Substitutions in a nanobody against a DUF465 domain-containing protein

The target is a DUF465 domain-containing protein from Polyangiaceae.

Target sequence: MTKQVQLSQGAESGADRLSEVEALHRSLDARIQELARRVYLTPAEQIEVADLKKQKLKLKDEIHALRMGSS

Starting nanobody, numbered sequentially along the chain: EVQLVESGGGLVQPGGSLRLSCAASDYLSSNNAVGWYRQAPGKGREFVAAIIRYGIGAYADSVKGRFTISRDNSKNTVYLQMNSLRAEDTAVYYCAASKNVFGRYKYWGQGTQVTVSS

Predicted complex (target, then binder):
């Protein structure tokens, strides 16, 4: 019988979470830079860039919090 | 409630390839985050890769360039293509999903074994 993993697994380790959030931050930054190199952005891409910039800031704040908690 | 089932694991030689699948019992929108984690014997669970909004993939440094995460929303399935496999990739691989882009993972699969051995 296949067992279902229990909901709400808030037990991710701090070091593992930091690795994930840093990887996400790098990937969002790379996508933002890619879009920034284009001569023209569609309206959807303009919305995407704005959304990614907001999310990148949130990830940076989380990275700082995780690093301070581990220091 | 979402059930996640991993498949595609197995025994493979170093340098080989495998594709893991994470099938969901319920709709996984492009707005949900889906990630892969792995746990080798005697070690803690390690982040491998995640796919989020806009199809953006993120990777641990140890797998970047060798693994590719992708999503097929029509099949409620996320894939992890693993190339150039090494002995240190041996682990149980788990997929996980969250309701929002940056939420903590709420749903986990049971895992699929990947063994890289000559």
């Amino acid at each position: 019988m296949t067992k279902q993993v229990q909901l709400s697994q808030g037990a991710e380790s701090g070091a593992d979470r930091l690795s994930e959030v840093e990887a996400l931050h790098r990937s969002l930054d790379a996508r933002i830079q890619e879009l920034a190199r284009r001569v023209y952005l569609t309206p959807a891409e303009q919305i995407e860039v704005a959304d990614l910039k907001k999310q990148k800031l949130k990830l940076k704040d989380e990275i700082h919090a995780l690093r301070m908690g581990s220091s | 409630e979402v059930q996640l089932v991993e498949s595609g694991g197995g025994l493979v030689q170093p340098g080989g390839s495998l594709r893991l699948s994470c099938a969901a019992s319920d709709y996984l929108s492009s707005n949900n985050a889906v990630g892969w984690y792995r746990q080798a014997p005697g070690k803690g669970r390690e982040f491998v890769a995640a796919i989020i909004r806009y199809g953006i993939g993120a990777y641990a440094d140890s797998v970047k360039g060798r693994f590719t995460i992708s999503r097929d929303n029509s099949k409620n399935t996320v894939y992890l293509q693993m190339n150039s496999l090494r002995a240190e990739d041996t682990a149980v691989y788990y997929c996980a999903a969250s309701k929002n882009v940056f939420g903590r993972y709420k749903y986990w699969g049971q895992g699929t074994q990947v063994t890289v051995s000559s």

All structures here are computed, as is every verdict on whether a change strengthens, weakens or preserves binding; nothing was measured.

The way I read the prediction, A58P is a loss for binding against the starting design, which remains the reference. In the binder's CDR2, proline packs against the target's Ala23 and Leu24 just as alanine does, but neighbouring Gly57 loses its backbone hydrogen bond to target Ser27. Proline's ring may constrain the backbone in a way that disfavors that bond.

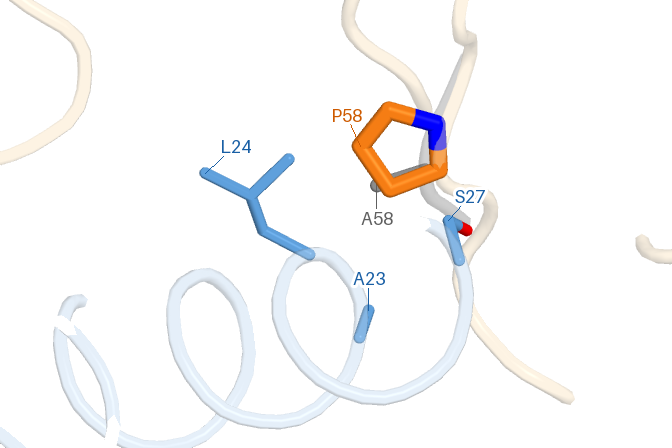
A58P near target Ala23, Leu24 and Ser27, with the old side chain gray, the new one orange and target residues blue. These views use one predicted model apiece and draw its polar contacts as dashes; some don't hold up in repeat predictions, and the text doesn't count them.

The next variant, F102T in CDR3, brings no predicted change from the reference and is not kept. Phenylalanine lies against target Gln55 and Leu59, whereas threonine meets Lys58 and Leu59, and the binder's Val101 takes up the contact with Gln55. This redistribution may be why the ring is dispensable.

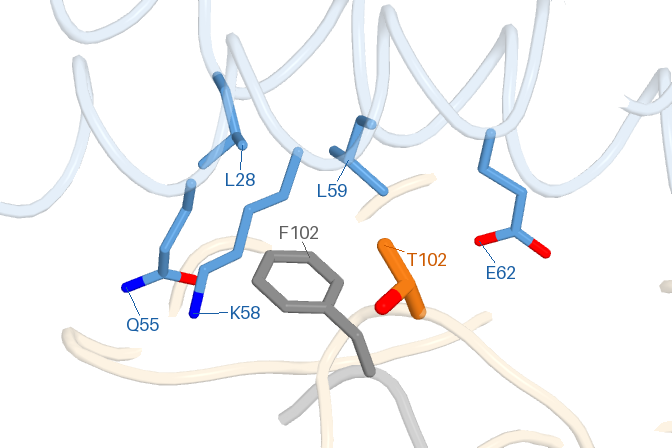
F102T with target Gln55, Lys58 and Leu59.

For binding to the target, V101I is predicted to be beneficial, and it becomes the reference. Valine at this CDR3 position has no persistent contact in the starting design. Isoleucine reaches target Leu24 and Leu59, and its backbone hydrogen-bonds to Arg17. The extra carbon plausibly helps it meet these hydrophobic helix residues.

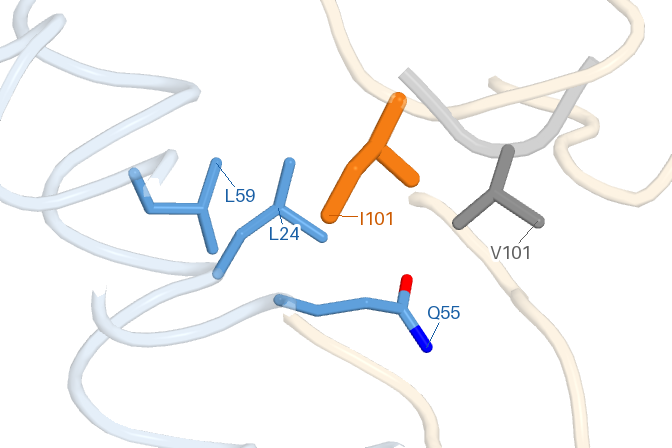
V101I with target Leu24, Gln55 and Leu59.

The expected effect on affinity of Y54S with F102L is strongly detrimental, so neither is kept. In CDR2, Tyr54 rests against target Glu48, Asp51 and Leu52 and hydrogen-bonds to Asp51. Serine holds none of these contacts, and the salt bridge from binder Arg53 to Asp51 also goes. Leu102 keeps target Lys58 and Leu59, trading Gln55 for a backbone bond to Arg17. Losing the tyrosine is the likelier cause, though the substitutions are not separated.

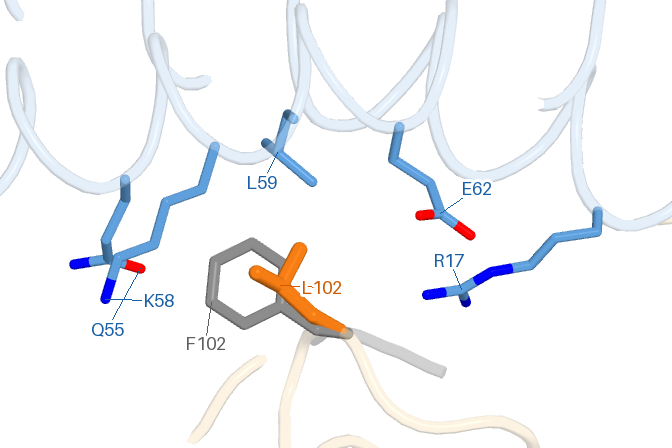
F102L, one of this variant's two substitutions, with target Arg17, Gln55, Lys58 and Leu59.

Predicted affinity after G103S is essentially unchanged, and the reference stands. This CDR3 glycine only grazes target Arg17, and serine finds no lasting partner, so little is at stake.

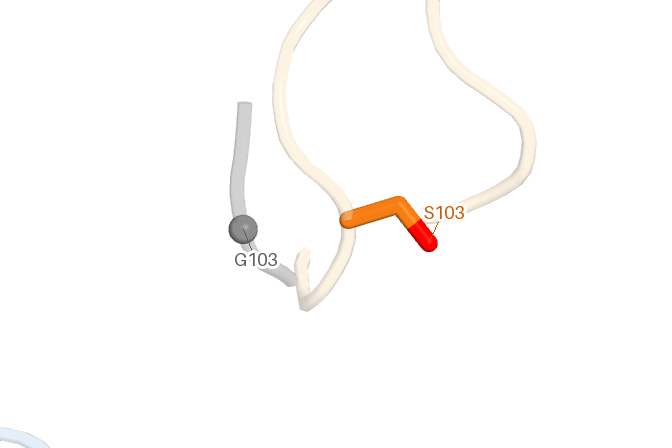
G103S, with the old binder laid onto the new pose and no target residue close enough to draw.

As I see it, Y54K is a large predicted loss for binding, and it is dropped. The variant cannot be placed on the target with confidence, so its contacts are unknown. Lysine might seem a natural partner for target Glu48 and Asp51, but a flexible charged chain apparently cannot replace tyrosine's ring and hydroxyl.

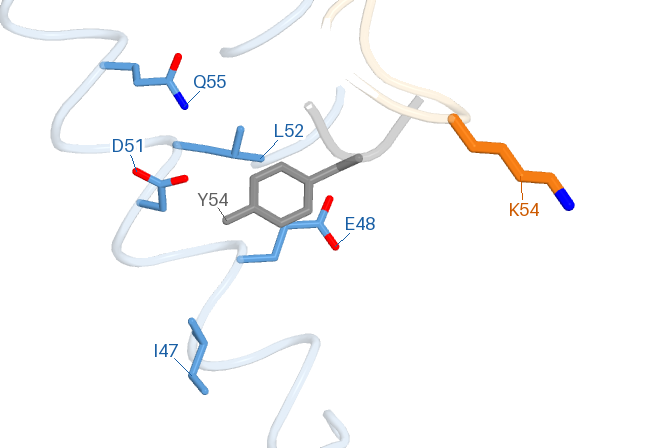
Y54K laid onto the earlier design's pose, with target Glu48, Asp51 and Leu52.

G57T with F102H is a predicted improvement on the reference, and both are carried forward. Thr57 retains glycine's backbone bond to target Ser27. His102 covers target Gln55, Lys58 and Leu59, as phenylalanine does in the preceding reference, and adds a hydrogen bond to Gln55, while binder Ile101 lets go of Leu24. A polar ring suits this partly polar patch, but the gain cannot be assigned to either substitution alone.

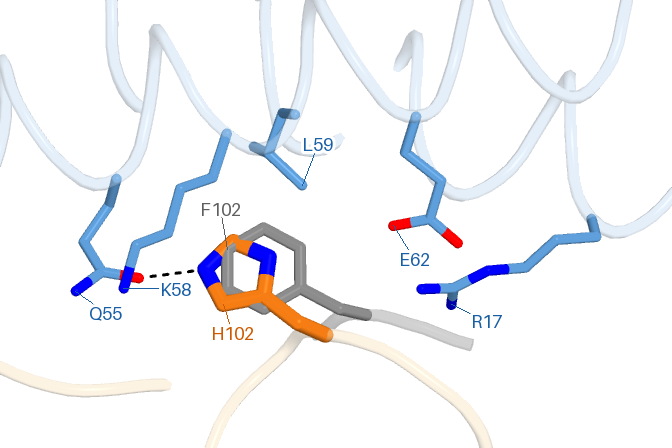
F102H, one of this variant's two substitutions, with target Gln55, Lys58 and Leu59.

For target binding, Y54F is computed to be detrimental, and tyrosine stays. Phenylalanine preserves the packing against target Glu48, Asp51 and Leu52 but cannot hydrogen-bond to Asp51. Since only the hydroxyl is removed, this is good evidence that the bond matters.

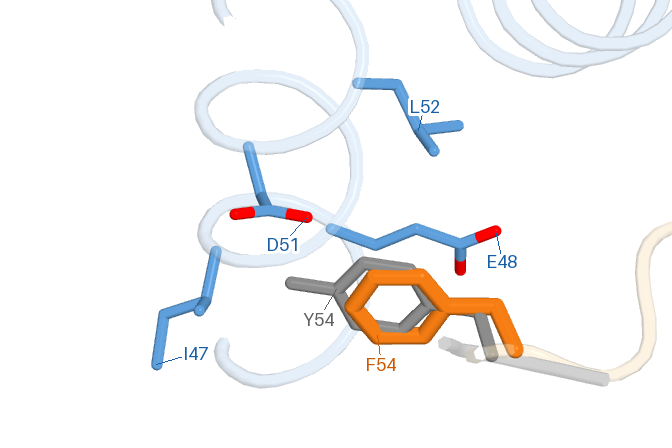
Y54F with target Glu48, Asp51 and Leu52.

The modelled effect of Y54N on affinity is detrimental, leaving the reference in place. Asparagine only brushes target Glu48 and Leu52 and makes no bond to Asp51. The pose moves, binder Arg53 loses its salt bridge, and His102 stops packing on target Gln55 and Leu59. A hydrogen-bond donor seems insufficient without tyrosine's reach and surface.

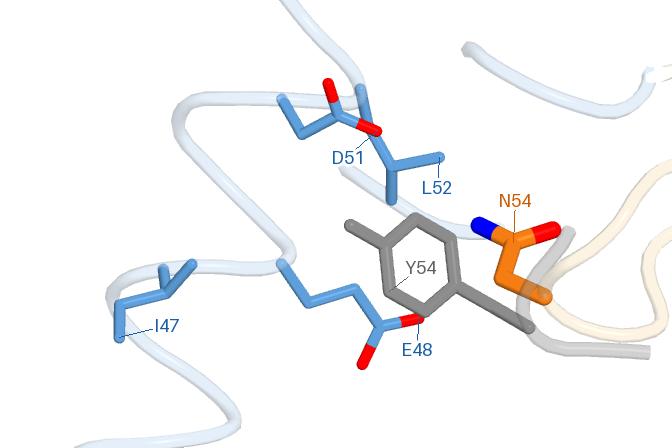
Y54N with target Glu48, Asp51 and Leu52.

Predicted affinity after Y54K with H102D is sharply reduced, and both are discarded. Lys54 makes none of tyrosine's contacts, and Asp102 keeps only target Lys58, giving up Gln55 and Leu59. The binder shifts, and its Phe47 loses a backbone bond to target Asp16. Y54K is already very damaging alone, so this says little about aspartate.

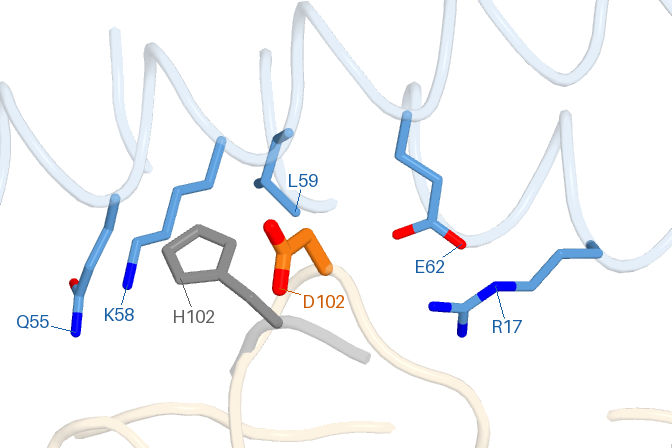
H102D, one of this variant's two substitutions, with target Gln55, Lys58 and Leu59.

To my reading, I52T with A58I is a predicted loss for binding, and the pair is not kept. In CDR2, threonine hardly reaches target Leu24, against which Ile52 packs. Ile58 adds target Glu20 to alanine's Ala23 and Leu24, but the pose changes and the binder loses both the Thr57 bond to Ser27 and the Arg53 salt bridge. Weaker hydrophobic contact at 52, crowding at 58, or both could be responsible.

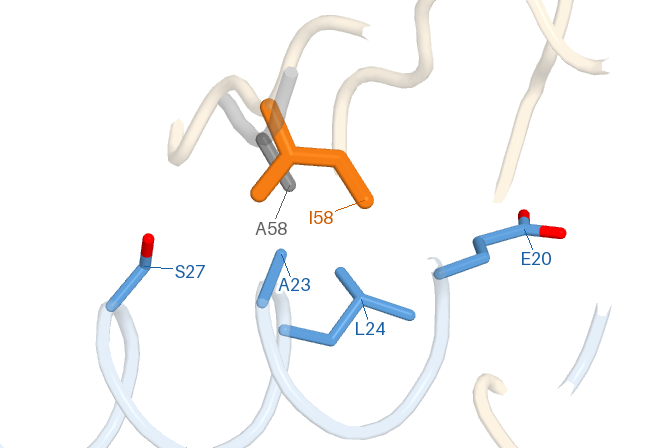
A58I, one of this variant's two substitutions, with target Glu20, Ala23, Leu24 and Ser27.

N31F, in CDR1, gives no appreciable predicted change from the reference and is left behind. Neither side chain engages the target steadily. Elsewhere, changes may offset one another: binder Asn32 gains a hydrogen bond to target Gln55 and Ile52 picks up Leu28, while His102 loses packing on Gln55 and Leu59.

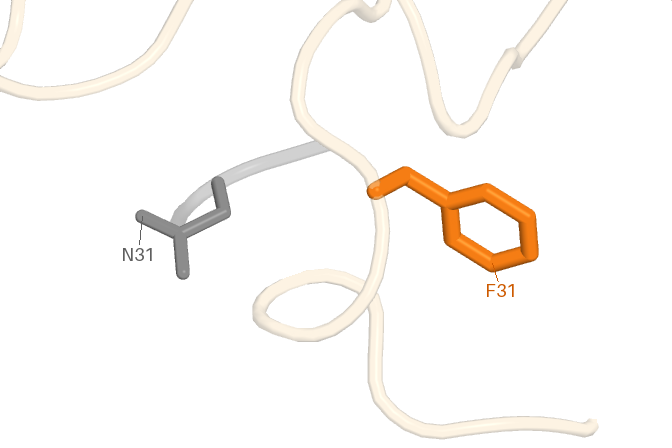
N31F, with the old binder laid onto the new pose and no target residue near enough to draw.

For binding, I56F with A58Q is predicted to be highly detrimental, and the reference is retained. In CDR2, Ile56 nestles among target Ser27, Leu28, Arg31 and Leu52, and Ala58 sits against Ala23 and Leu24. The variant yields no reliable pose. Both replacements are larger, so crowding is plausible, but neither can be singled out.

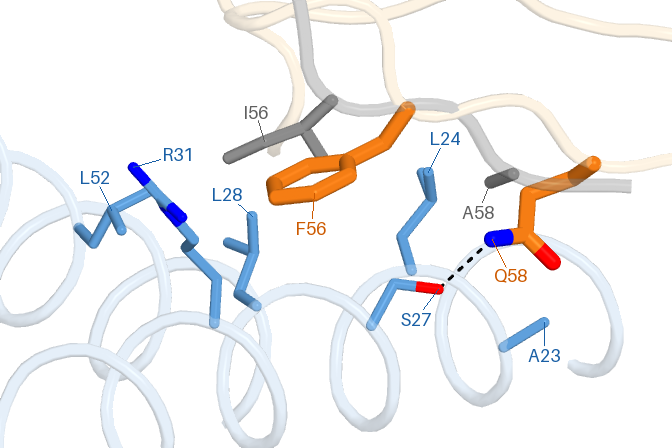
I56F and A58Q with target Ala23, Leu24, Ser27, Leu28, Arg31 and Leu52.

No real effect on affinity is expected from R104T, which is not adopted. Neither arginine nor threonine at this CDR3 position holds a target contact, consistent with the indifference to size and charge.

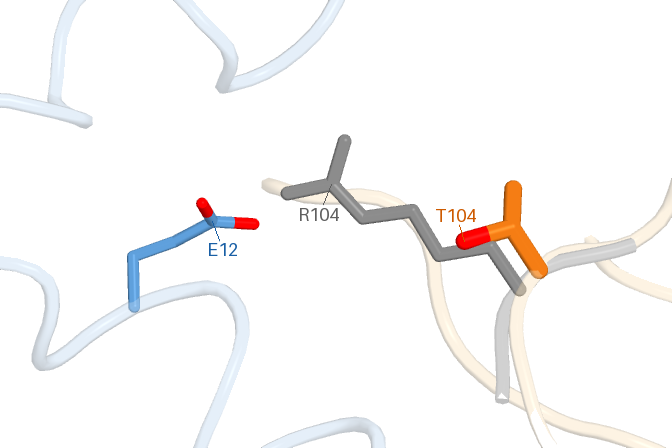
R104T with target Glu12.

Computed affinity after Y54I with Y105W is greatly reduced, so neither goes forward. In CDR3, tryptophan keeps tyrosine's hydrogen bond to target Glu20. Ile54 loses all of Tyr54's contacts, and the binder's Phe47 bond to Asp16 and His102 packing on Gln55 and Leu59 also disappear. The other variants at 54 make isoleucine the main suspect, without clearing tryptophan.

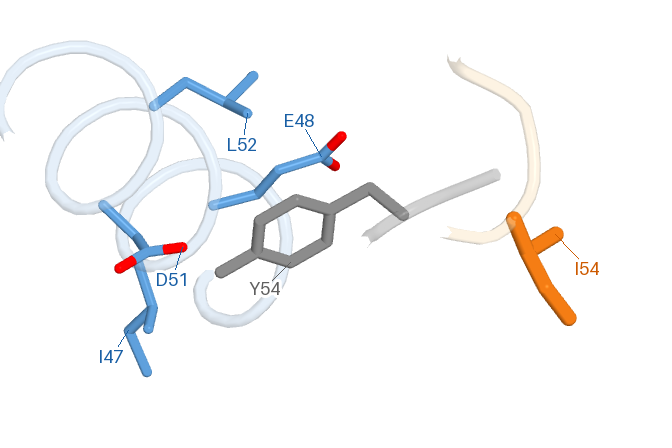
Y54I, one of this variant's two substitutions, with target Glu48, Asp51 and Leu52.

The way I see it, Y105R is a predicted gain for binding, and it becomes the reference. Tyrosine's hydrogen bond to target Glu20 is lost, and arginine has no stable contact of its own. Instead the pose adjusts and binder Lys106 forms a salt bridge with Glu20, although it also approaches the like-charged Arg17. The benefit therefore appears indirect, with the new ion pair perhaps outweighing that repulsion.

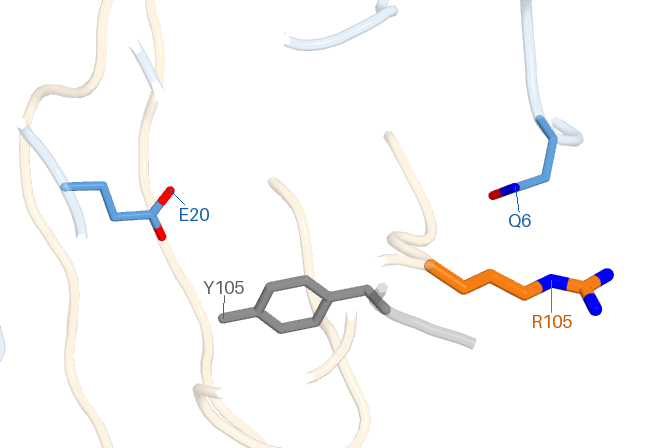
Y105R with target Gln6 and Glu20.

Y54N, now made on the Arg105 background, is a large predicted regression from the reference and is rejected. Asparagine merely skims target Glu48, losing tyrosine's contacts with Asp51 and Leu52. New packing of binder Ile101 on target Gln55 evidently does not compensate.

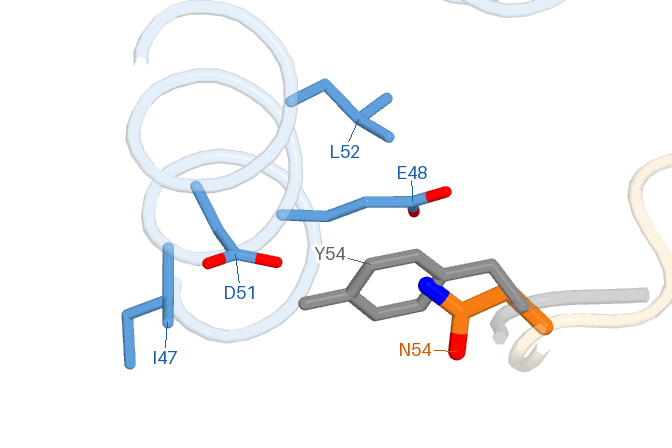
Y54N with target Ile47, Glu48, Asp51 and Leu52.

The best design overall carries G57T, V101I, F102H and Y105R. It is predicted to bind far better than the starting nanobody, with a confidently modelled interface.

Final sequence: EVQLVESGGGLVQPGGSLRLSCAASDYLSSNNAVGWYRQAPGKGREFVAAIIRYGITAYADSVKGRFTISRDNSKNTVYLQMNSLRAEDTAVYYCAASKNIHGRRKYWGQGTQVTVSS

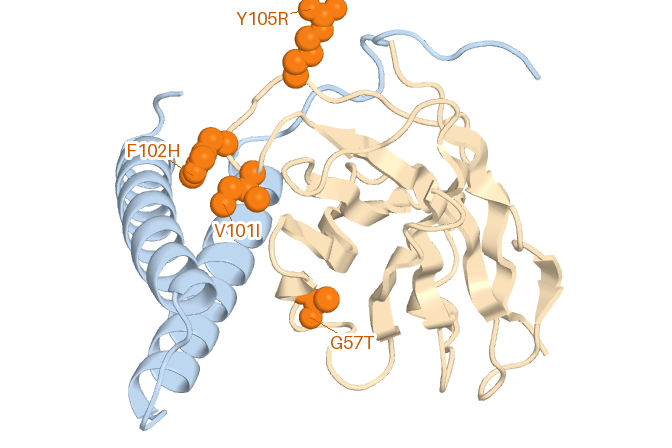
The final complex, with the target pale blue, the binder pale orange and side chains that differ from the start as orange spheres.

Above all, the predictions favor tyrosine at binder position 54, with its ring against target Glu48, Asp51 and Leu52 and its hydroxyl bonded to Asp51, beside the Arg53 salt bridge. Every variant replacing it fares worse. In the rest of CDR2 they favor keeping hydrophobic Ile52 and Ile56, a small alanine at 58, and the backbone bond from 57 to target Ser27. Proline at 58 is disfavored, as are the tested pairs that enlarge it.

In CDR3, they favor isoleucine at 101 against target Leu59 and, with Thr57, histidine at 102 against Gln55, Lys58 and Leu59. Arginine at 105 is preferred to tyrosine, apparently because Lys106 can then pair with target Glu20. The framework also contacts the target, with Tyr37 and Phe47 at Glu20 and Asp61 paired with Arg26, though no substitution tests these. The changes tried at binder positions 31, 103 and 104 offer no predicted benefit.